Scientist: The target is ubiquitin-like protein 5 from Protostomia: MLEITCNDRLGKKVRVKCNPDDTIGDLKKLIAAQTGTRYDKIVLKKWYTIYKDNIKLADYEIHDGMNIELYYQ

The starting nanobody, numbered sequentially along its chain: DVQLVESGGGLVQPGGSLRLSCAASGFTFSTYNMGWFRQAPGKEREFIGSILKELNEIFYAVSEKGRFTISRDNSKNTLYLQMNSLRPEDTAVYYCAADDQSEDTPGYDYWGQGTLVTVSS

Predicted complex (target, then binder):
């Protein structure tokens, strides 16, 4: 189990518990479920990398306690 | 007007079970995202799980996997949370919430008053 902090452009933090075997798409659905938003409007980034939906968190080396940038489109 | 009323909270011993209900009114139940949250004293509100209408699927917080089950009865406009194997750390006020998922504003717009669950050790 990982706990990831997603920070939006307004400085709001969303802490989400997930598994390394989840995909980015799964994480977006968890964020949507937790925040009451549409998962298809969510973009997750870290630095210059835009995370793709079909890739596992582990394959991006996303680890427990990591901060990820959260944007809505 | 949308209203949500939780019920079913109470005192239960560790290892026990409890079923919470959220009676909804003022909207077509199946057209809203609905979920369960809880807040223990002195802690942040914690997500338990929700039904996303767009996917017609239920999503759970990973930490609650296997102990809690969300279900709904559209004929009664009622959302349920079945809690099993309860632990003292499950003591909290439990809230249901609803969002019509309008594209204008993210966030759960409607909240119940909450129902207290106490798990005594």
């Amino acid at each position: 189990m990982l706990e990831i902090t997603c920070n939006d452009r307004l400085g709001k933090k969303v802490r989400v518990k997930c598994n390394p075997d989840d995909t980015i798409g799964d994480l977006k659905k968890l964020i949507a479920a937790q925040t009451g938003t549409r998962y298809d409007k969510i973009v997750l980034k870290k630095w210059y990398t835009i995370y793709k939906d079909n890739i596992k968190l582990a394959d991006y080396e996303i680890h427990d306690g990591m901060n990820i940038e959260l944007y809505y489109q | 007007d949308v209203q949500l009323v939780e019920s079913g909270g109470g005192l239960v011993q560790p290892g026990g079970s409890l079923r919470l209900s959220c009676a909804a009114s003022g909207f077509t139940f199946s057209t809203y995202n609905m979920g369960w949250f809880r807040q223990a004293p002195g802690k942040e509100r914690e997500f338990i799980g929700s039904i996303l209408k767009e996917l017609n699927e239920i999503f759970y917080a990973v930490s609650e996997k296997g102990r809690f089950t969300i279900s709904r009865d559209n004929s009664k406009n009622t959302l349920y949370l079945q809690m099993n194997s309860l632990r003292p750390e499950d003591t909290a006020v439990y809230y249901c919430a609803a969002d019509d998922q309008s594209e204008d504003t993210p966030g759960y717009d409607y909240w119940g008053q909450g129902t207290l669950v106490t798990v005594s050790s």

All structures and changes in binding here are computed predictions, not measurements.

The first round is E54Y+F59Q, in the nanobody's CDR2 loop. The starting design has no reliable pose, so neither old residue has known contacts. What happens?

Colleague: The variant is predicted to bind worse. Its placement is also uncertain, leaving no contacts to explain why.

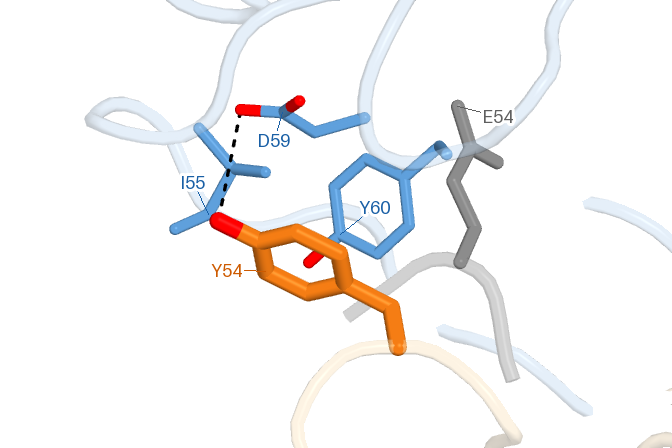
E54Y near target Ile55, Asp59 and Tyr60, with the old binder overlaid on the new pose (old side chain gray, new orange, target blue). Dashes in these pictures mark polar contacts in a single prediction; the text follows the consensus of the predictions, so the two can differ.

Scientist: Again from the start, with no contacts to go on, what about L52F+F59I?

Colleague: This is predicted to bind better and becomes the running best. Binder Phe52 rests on target Ala32, Ala33 and Tyr39, and binder Ile59 on target Lys29, Leu30 and Ala33. Nonpolar side chains probably suit this helical patch, where even lysine offers a hydrocarbon stem.

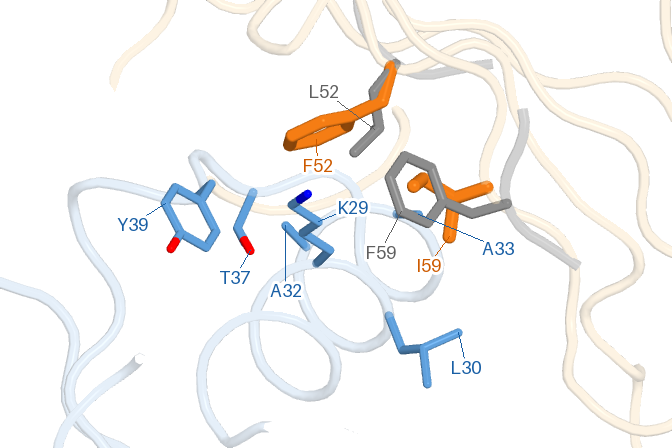
L52F+F59I beside target Lys29, Leu30, Ala32, Ala33 and Tyr39.

Scientist: Binder Glu54 now touches target Arg38 and Tyr39 and hydrogen-bonds to the backbone of Tyr39 and Asp40, close to Asp40's like charge. How does E54H fare?

Colleague: Worse, by the prediction, and the pose becomes uncertain. Losing the hydrogen bonds may outweigh any relief from charge repulsion.

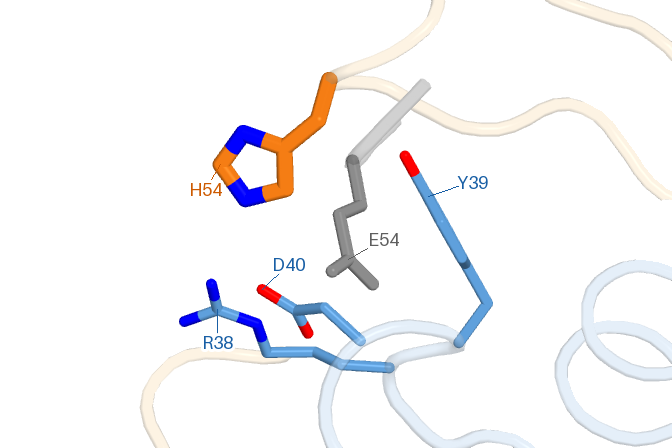
E54H beside target Arg38, Tyr39 and Asp40.

Scientist: E54N+G107Q changes that glutamate along with CDR3's Gly107, whose backbone bonds to those of target Thr35 and Gly36. The result?

Colleague: Predicted binding is worse. Binder Asn54 has no lasting contact, and Gln107 keeps only the bond to target Thr35. Binder Pro106 gains packing while Phe52 and Leu55 lose some, so a loosened CDR2 may be the cost.

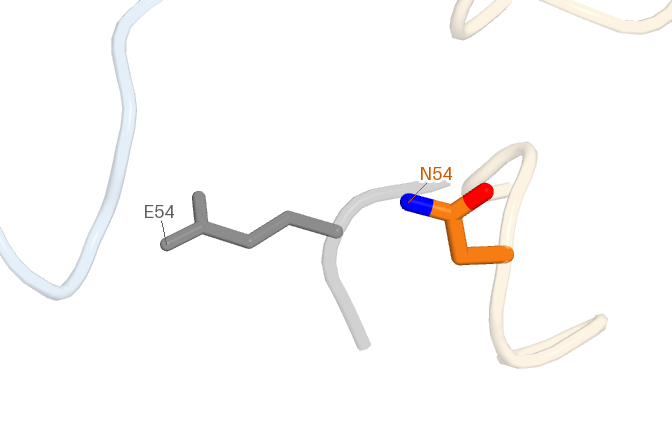
E54N with the old binder overlaid on the new pose and no target residue close enough to draw.

Scientist: And E54Y alone, replacing those same glutamate contacts?

Colleague: It is expected to bind worse, with no dependable pose. As with histidine, a ring may fit poorly here.

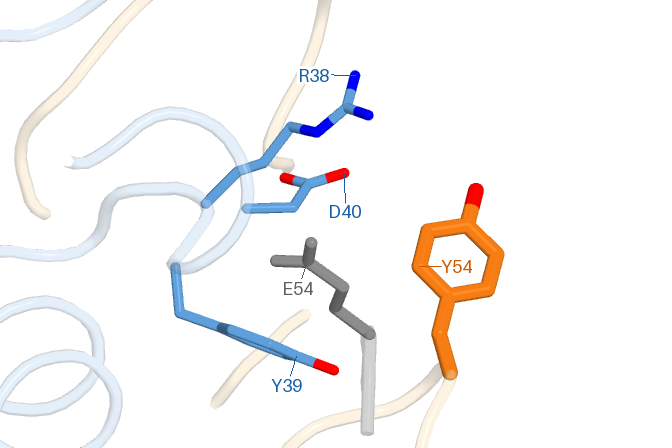
E54Y beside target Arg38, Tyr39 and Asp40.

Scientist: Next is I59F+D99S+Q101G. Binder Ile59 sits on target Lys29, Leu30 and Ala33. In CDR3, Asp99 meets target Gly36, and Gln101 grazes target Thr37 and Arg38.

Colleague: The combination is predicted to bind worse. Binder Ser99 gains a hydrogen bond to target Gly36, which binder Gly101 brushes, but binder Phe59 misses target Leu30, and binder Phe52 and Glu54 lose contacts. Poorer CDR2 packing is a plausible cause.

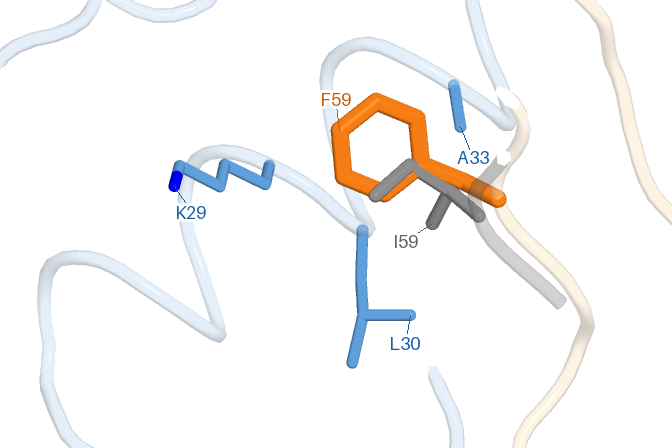
I59F beside target Lys29, Leu30 and Ala33.

Scientist: What about E54D+P106Y? It shortens the glutamate by target Tyr39 and replaces a CDR3 proline that skims target Gly36 and Thr37.

Colleague: Predicted binding is about the same, so the running best stays. Binder Tyr106 reaches target Tyr72, and binder Ser50 and Val62 gain contacts, while Asp54 disengages. Gains and losses may cancel.

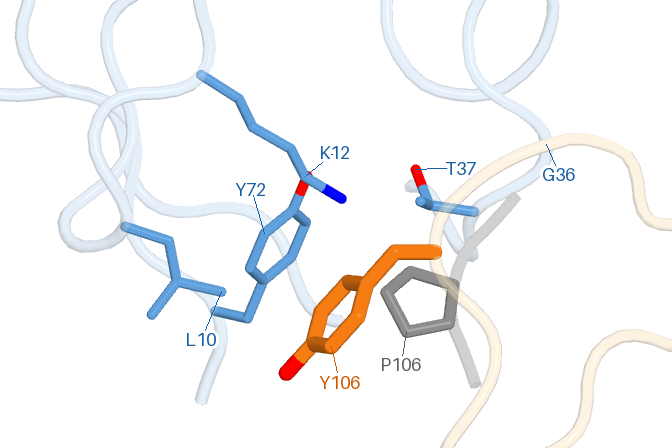
P106Y with target Lys12, Gly36, Thr37 and Tyr72.

Scientist: In CDR1, Asn33 has no consistent target contact. What does N33L do?

Colleague: It leaves predicted binding essentially unchanged and isn't kept. Binder Leu33 meets target Gly36, and binder Ser50 and Asp104 gain contacts, perhaps offsetting Glu54's separation from target Arg38 and Tyr39.

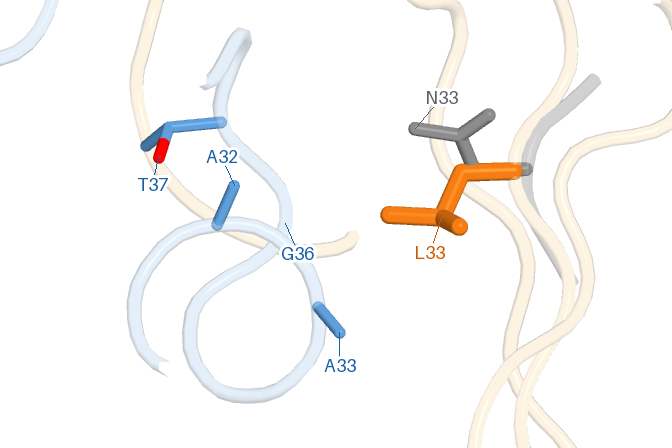
N33L with target Ala32, Ala33, Gly36 and Thr37.

Scientist: F52Q+E54I replaces both the ring on target Ala32, Ala33 and Tyr39 and the backbone-bonding glutamate. How does it compare?

Colleague: It is predicted to bind worse and cannot be placed reliably. Polar glutamine may suit the alanines poorly, and isoleucine's side chain cannot hydrogen-bond, but neither effect is isolated.

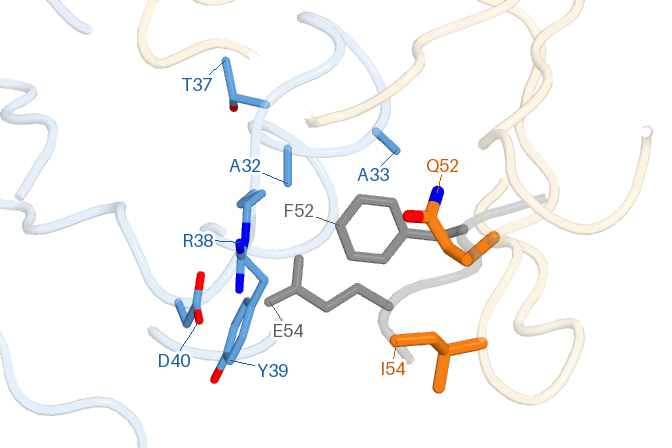
F52Q+E54I overlaid on the earlier pose, near target Ala32, Ala33, Arg38, Tyr39 and Asp40.

Scientist: And I59F by itself, at the contact with target Lys29, Leu30 and Ala33?

Colleague: Predicted binding is far worse, with no settled pose. Compact, branched isoleucine apparently fits this helix better than a broad ring, consistent with Phe59 missing target Leu30 earlier.

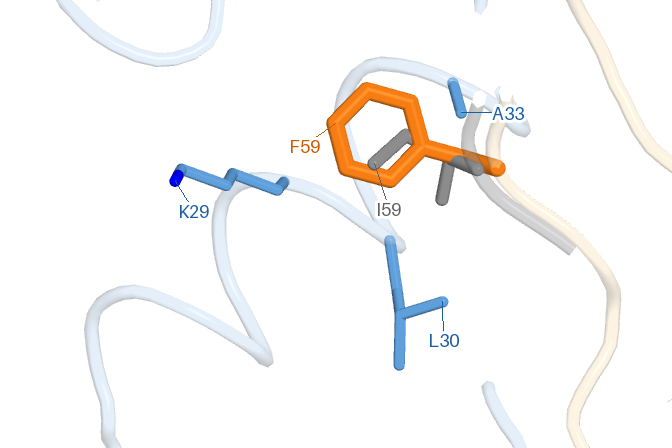
I59F beside target Lys29, Leu30 and Ala33.

Scientist: I59N+D99R+G107Y changes that isoleucine, the aspartate on target Gly36, and the glycine bonded to target Thr35 and Gly36. What follows?

Colleague: The variant is expected to bind far worse, and its placement is unclear. Lost nonpolar packing or crowding at the target loop could each contribute.

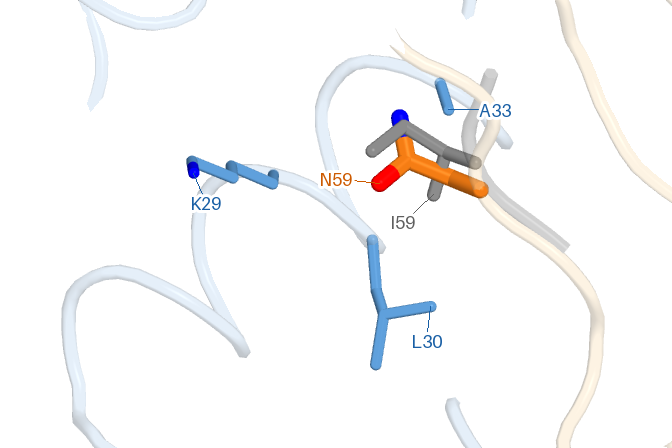
I59N overlaid on the earlier pose, near target Lys29, Leu30 and Ala33.

Scientist: Now S50Q+F52Y+Q101N. Binder Ser50 brushes target Ala33, binder Phe52 covers the target's two alanines and Tyr39, and binder Gln101 grazes target Thr37 and Arg38.

Colleague: Far worse binding is predicted. Without a trustworthy pose, I can only suggest that extra bulk and polarity fit badly against the helix.

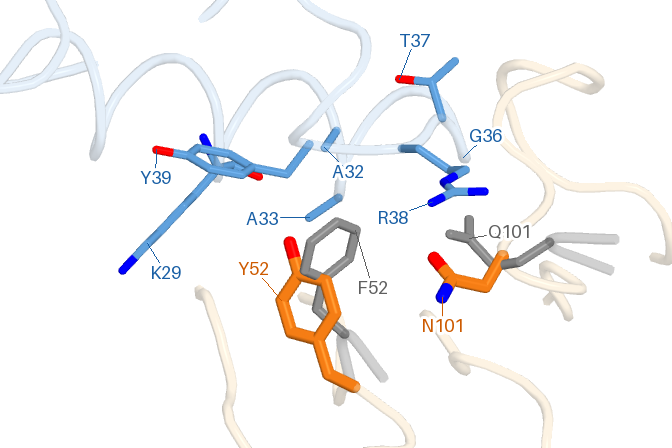
F52Y+Q101N overlaid on the earlier pose, near target Ala32, Ala33, Thr37, Arg38 and Tyr39.

Scientist: F52L restores the original leucine in place of the ring on target Ala32, Ala33 and Tyr39. What happens?

Colleague: It is predicted to bind better and becomes the running best. Binder Leu52 contacts target Lys29, Ala32 and Ala33, and binder Ser50 bonds to Ala33's backbone, perhaps because leucine lets CDR2 sit closer. Only F59I now differs from the start, so that mutation accounts for the gain so far.

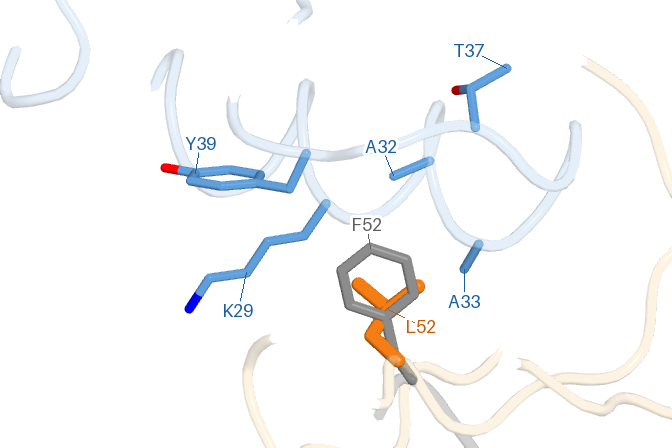
F52L beside target Lys29, Ala32, Ala33 and Tyr39.

Scientist: What of Q101G+S102Y+D109K, all in CDR3? Gln101 skims target Thr37 and Arg38, while binder Ser102 and Asp109 have no stable contacts.

Colleague: Predicted binding is far better, and all three carry forward. Binder Gly101 only brushes target Gly36 through Arg38, binder Tyr102 grazes target Lys41, and binder Lys109 has no lasting partner. Elsewhere, binder Asn33 gains hydrogen bonds to the backbone of target Gly36 and Thr37, while binder Glu54 loses both of its own. A reshaped CDR3 may improve the fit indirectly, but no single mutation can take the credit.

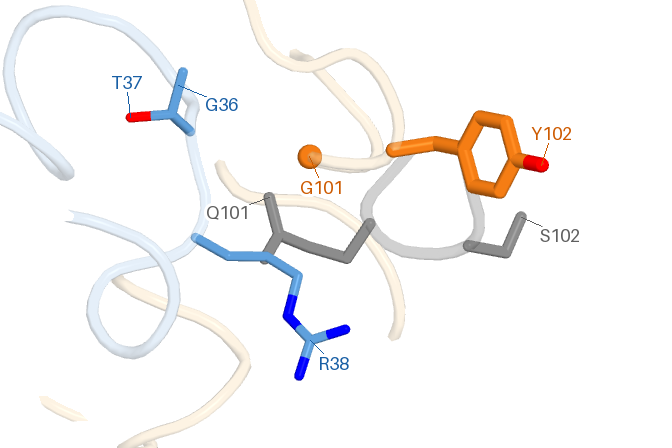
Q101G+S102Y with target Gly36, Thr37 and Arg38.

Scientist: Next is I59A+G101R+P106G. Binder Ile59 covers the helix and Gly101 skims the target loop. Binder Pro106 now nestles against target Lys12, Val14, Thr35 and Tyr72, its backbone bonding to Lys12.

Colleague: This is modelled to bind far worse. All three new residues make only glancing contact, and binder Asp104 loses its salt bridge to target Lys41. Alanine and glycine probably leave too little surface for packing, and glycine gives up proline's rigidity.

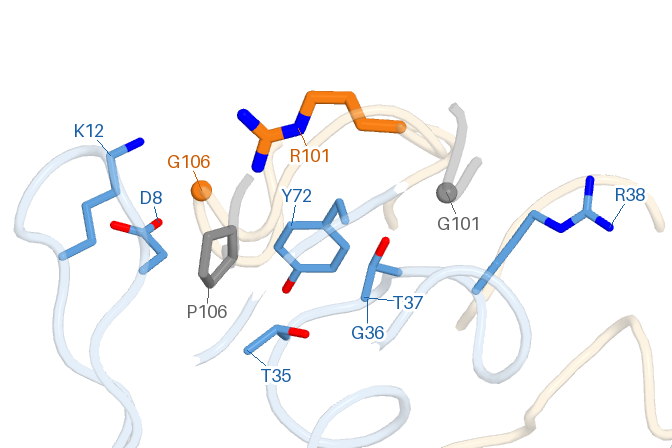
G101R+P106G with target Lys12, Thr35, Gly36 and Tyr72.

Scientist: And L52W+I59Q+G101Q? That replaces both aliphatic residues on target Lys29 and Ala33, plus the glycine beside the target loop.

Colleague: The prediction is far worse binding, without a clear pose. Tryptophan may be too large and glutamine too polar for the helical patch.

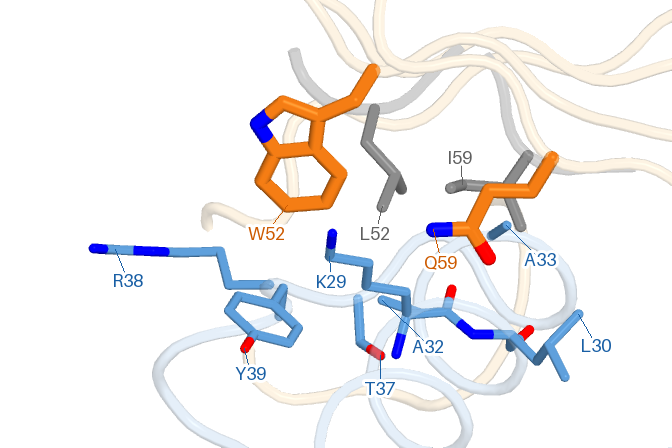
L52W+I59Q overlaid on the earlier pose, near target Lys29, Leu30, Ala32 and Ala33.

Scientist: Consider E57R+D99R+G107Y. CDR2's Glu57 forms a salt bridge with target Lys29, binder Asp99 touches target Gly36, and binder Gly107 bonds to target Thr35's backbone.

Colleague: It is predicted to bind far worse, and no pose is dependable. Binder Arg57 would face a like charge. However, D99R+G107Y also appeared in an earlier large drop, so repulsion may be only part of it.

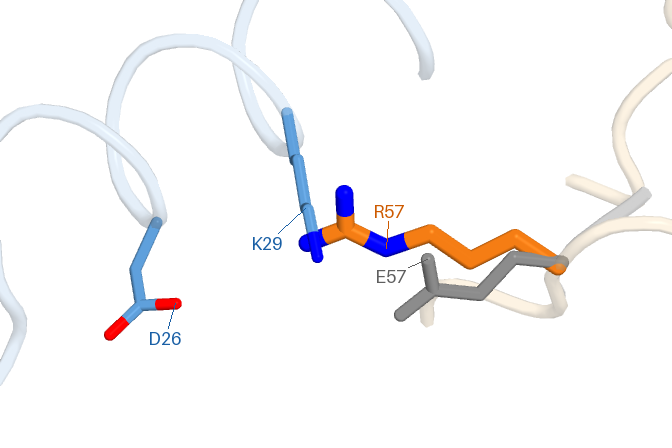
E57R overlaid on the earlier pose, near target Asp26 and Lys29.

Scientist: How about K53V+D104T+T105D? Binder Lys53 has no regular partner, Asp104 pairs with target Lys41 and touches Tyr72, and binder Thr105 grazes target Lys12, Thr37 and Tyr72.

Colleague: Expected binding hardly changes, so the running best stands. Binder Val53 stays unengaged, Thr104 brushes target Tyr72, and binder Asp105 pairs with target Lys12. One salt bridge seems to substitute for another.

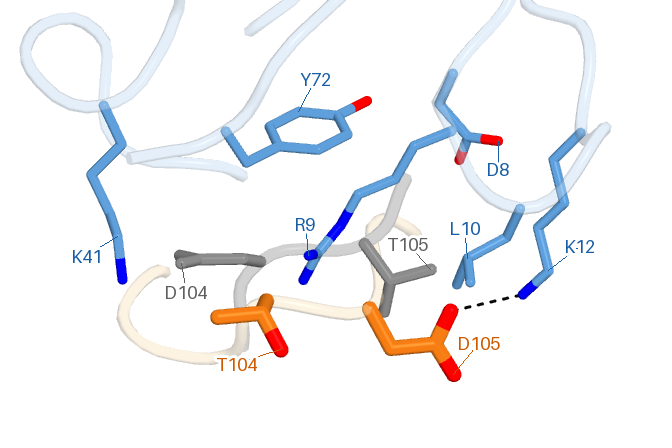
D104T+T105D with target Lys12, Lys41 and Tyr72.

Scientist: L52I+G101Y+P106R changes the leucine on target Lys29, Ala32 and Ala33, the loop-skimming glycine, and the proline against target Lys12, Val14, Thr35 and Tyr72. The outcome?

Colleague: Binding is predicted to be far worse. Binder Ile52 shifts to target Leu30 and Ala33, binder Tyr101 meets target Arg38, and binder Arg106 retains only target Tyr72. Binder Asn33 loses its hydrogen bonds, suggesting a disturbed fit around the target loop on top of the lost proline packing.

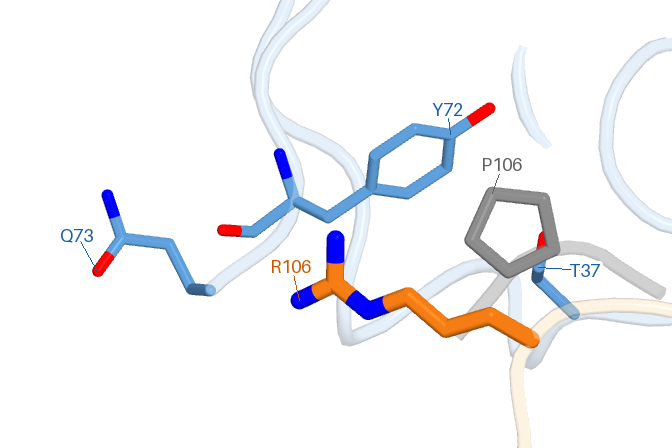
P106R near target Thr37, Tyr72 and Gln73, with the old binder overlaid on the new pose.

Scientist: Which design is best overall?

Colleague: The one carrying F59I+Q101G+S102Y+D109K. It has a confidently modelled interface and is predicted to bind far better than the start: DVQLVESGGGLVQPGGSLRLSCAASGFTFSTYNMGWFRQAPGKEREFIGSILKELNEIIYAVSEKGRFTISRDNSKNTLYLQMNSLRPEDTAVYYCAADDGYEDTPGYKYWGQGTLVTVSS

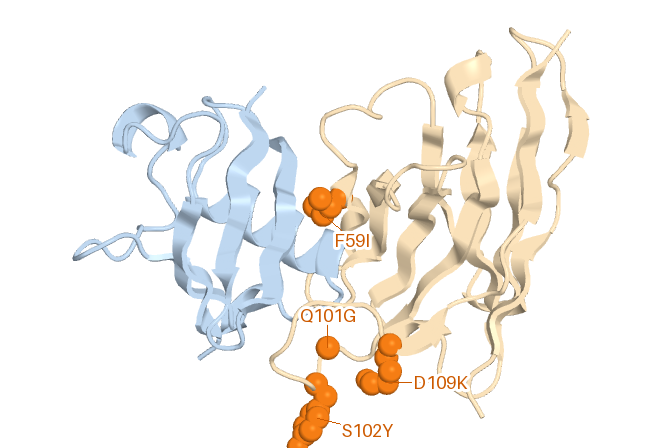
The final complex, with the target pale blue, the binder pale orange and side chains that differ from the start as orange spheres.

Scientist: So what does this target want from a binder?

Colleague: The predictions favor medium-sized aliphatic side chains, binder Leu52 and especially Ile59, on the target helix from Lys29 to Ala33, with the binder's acidic Glu57 beside target Lys29. The nanobody's framework adds packing through Phe47 and Val62, and a salt bridge from Glu44 to target Arg15.

At the target loop from Thr35 to Thr37, they favor hydrogen bonds to its backbone, supplied by binder Asn33, Gly107 and Tyr108, with little bulk at binder positions 101 and 107. Binder Pro106 packs by target Tyr72, and an acid at binder position 104 or 105 can reach a target lysine.

They disfavor phenylalanine at binder positions 52 and 59, and rings at 54, although Glu54's hydrogen bonds appear dispensable. Polar replacements at 52 or 59, arginine at 57 or 99, and glycine or arginine at 106 also look worth avoiding, though that evidence comes only from combined mutations.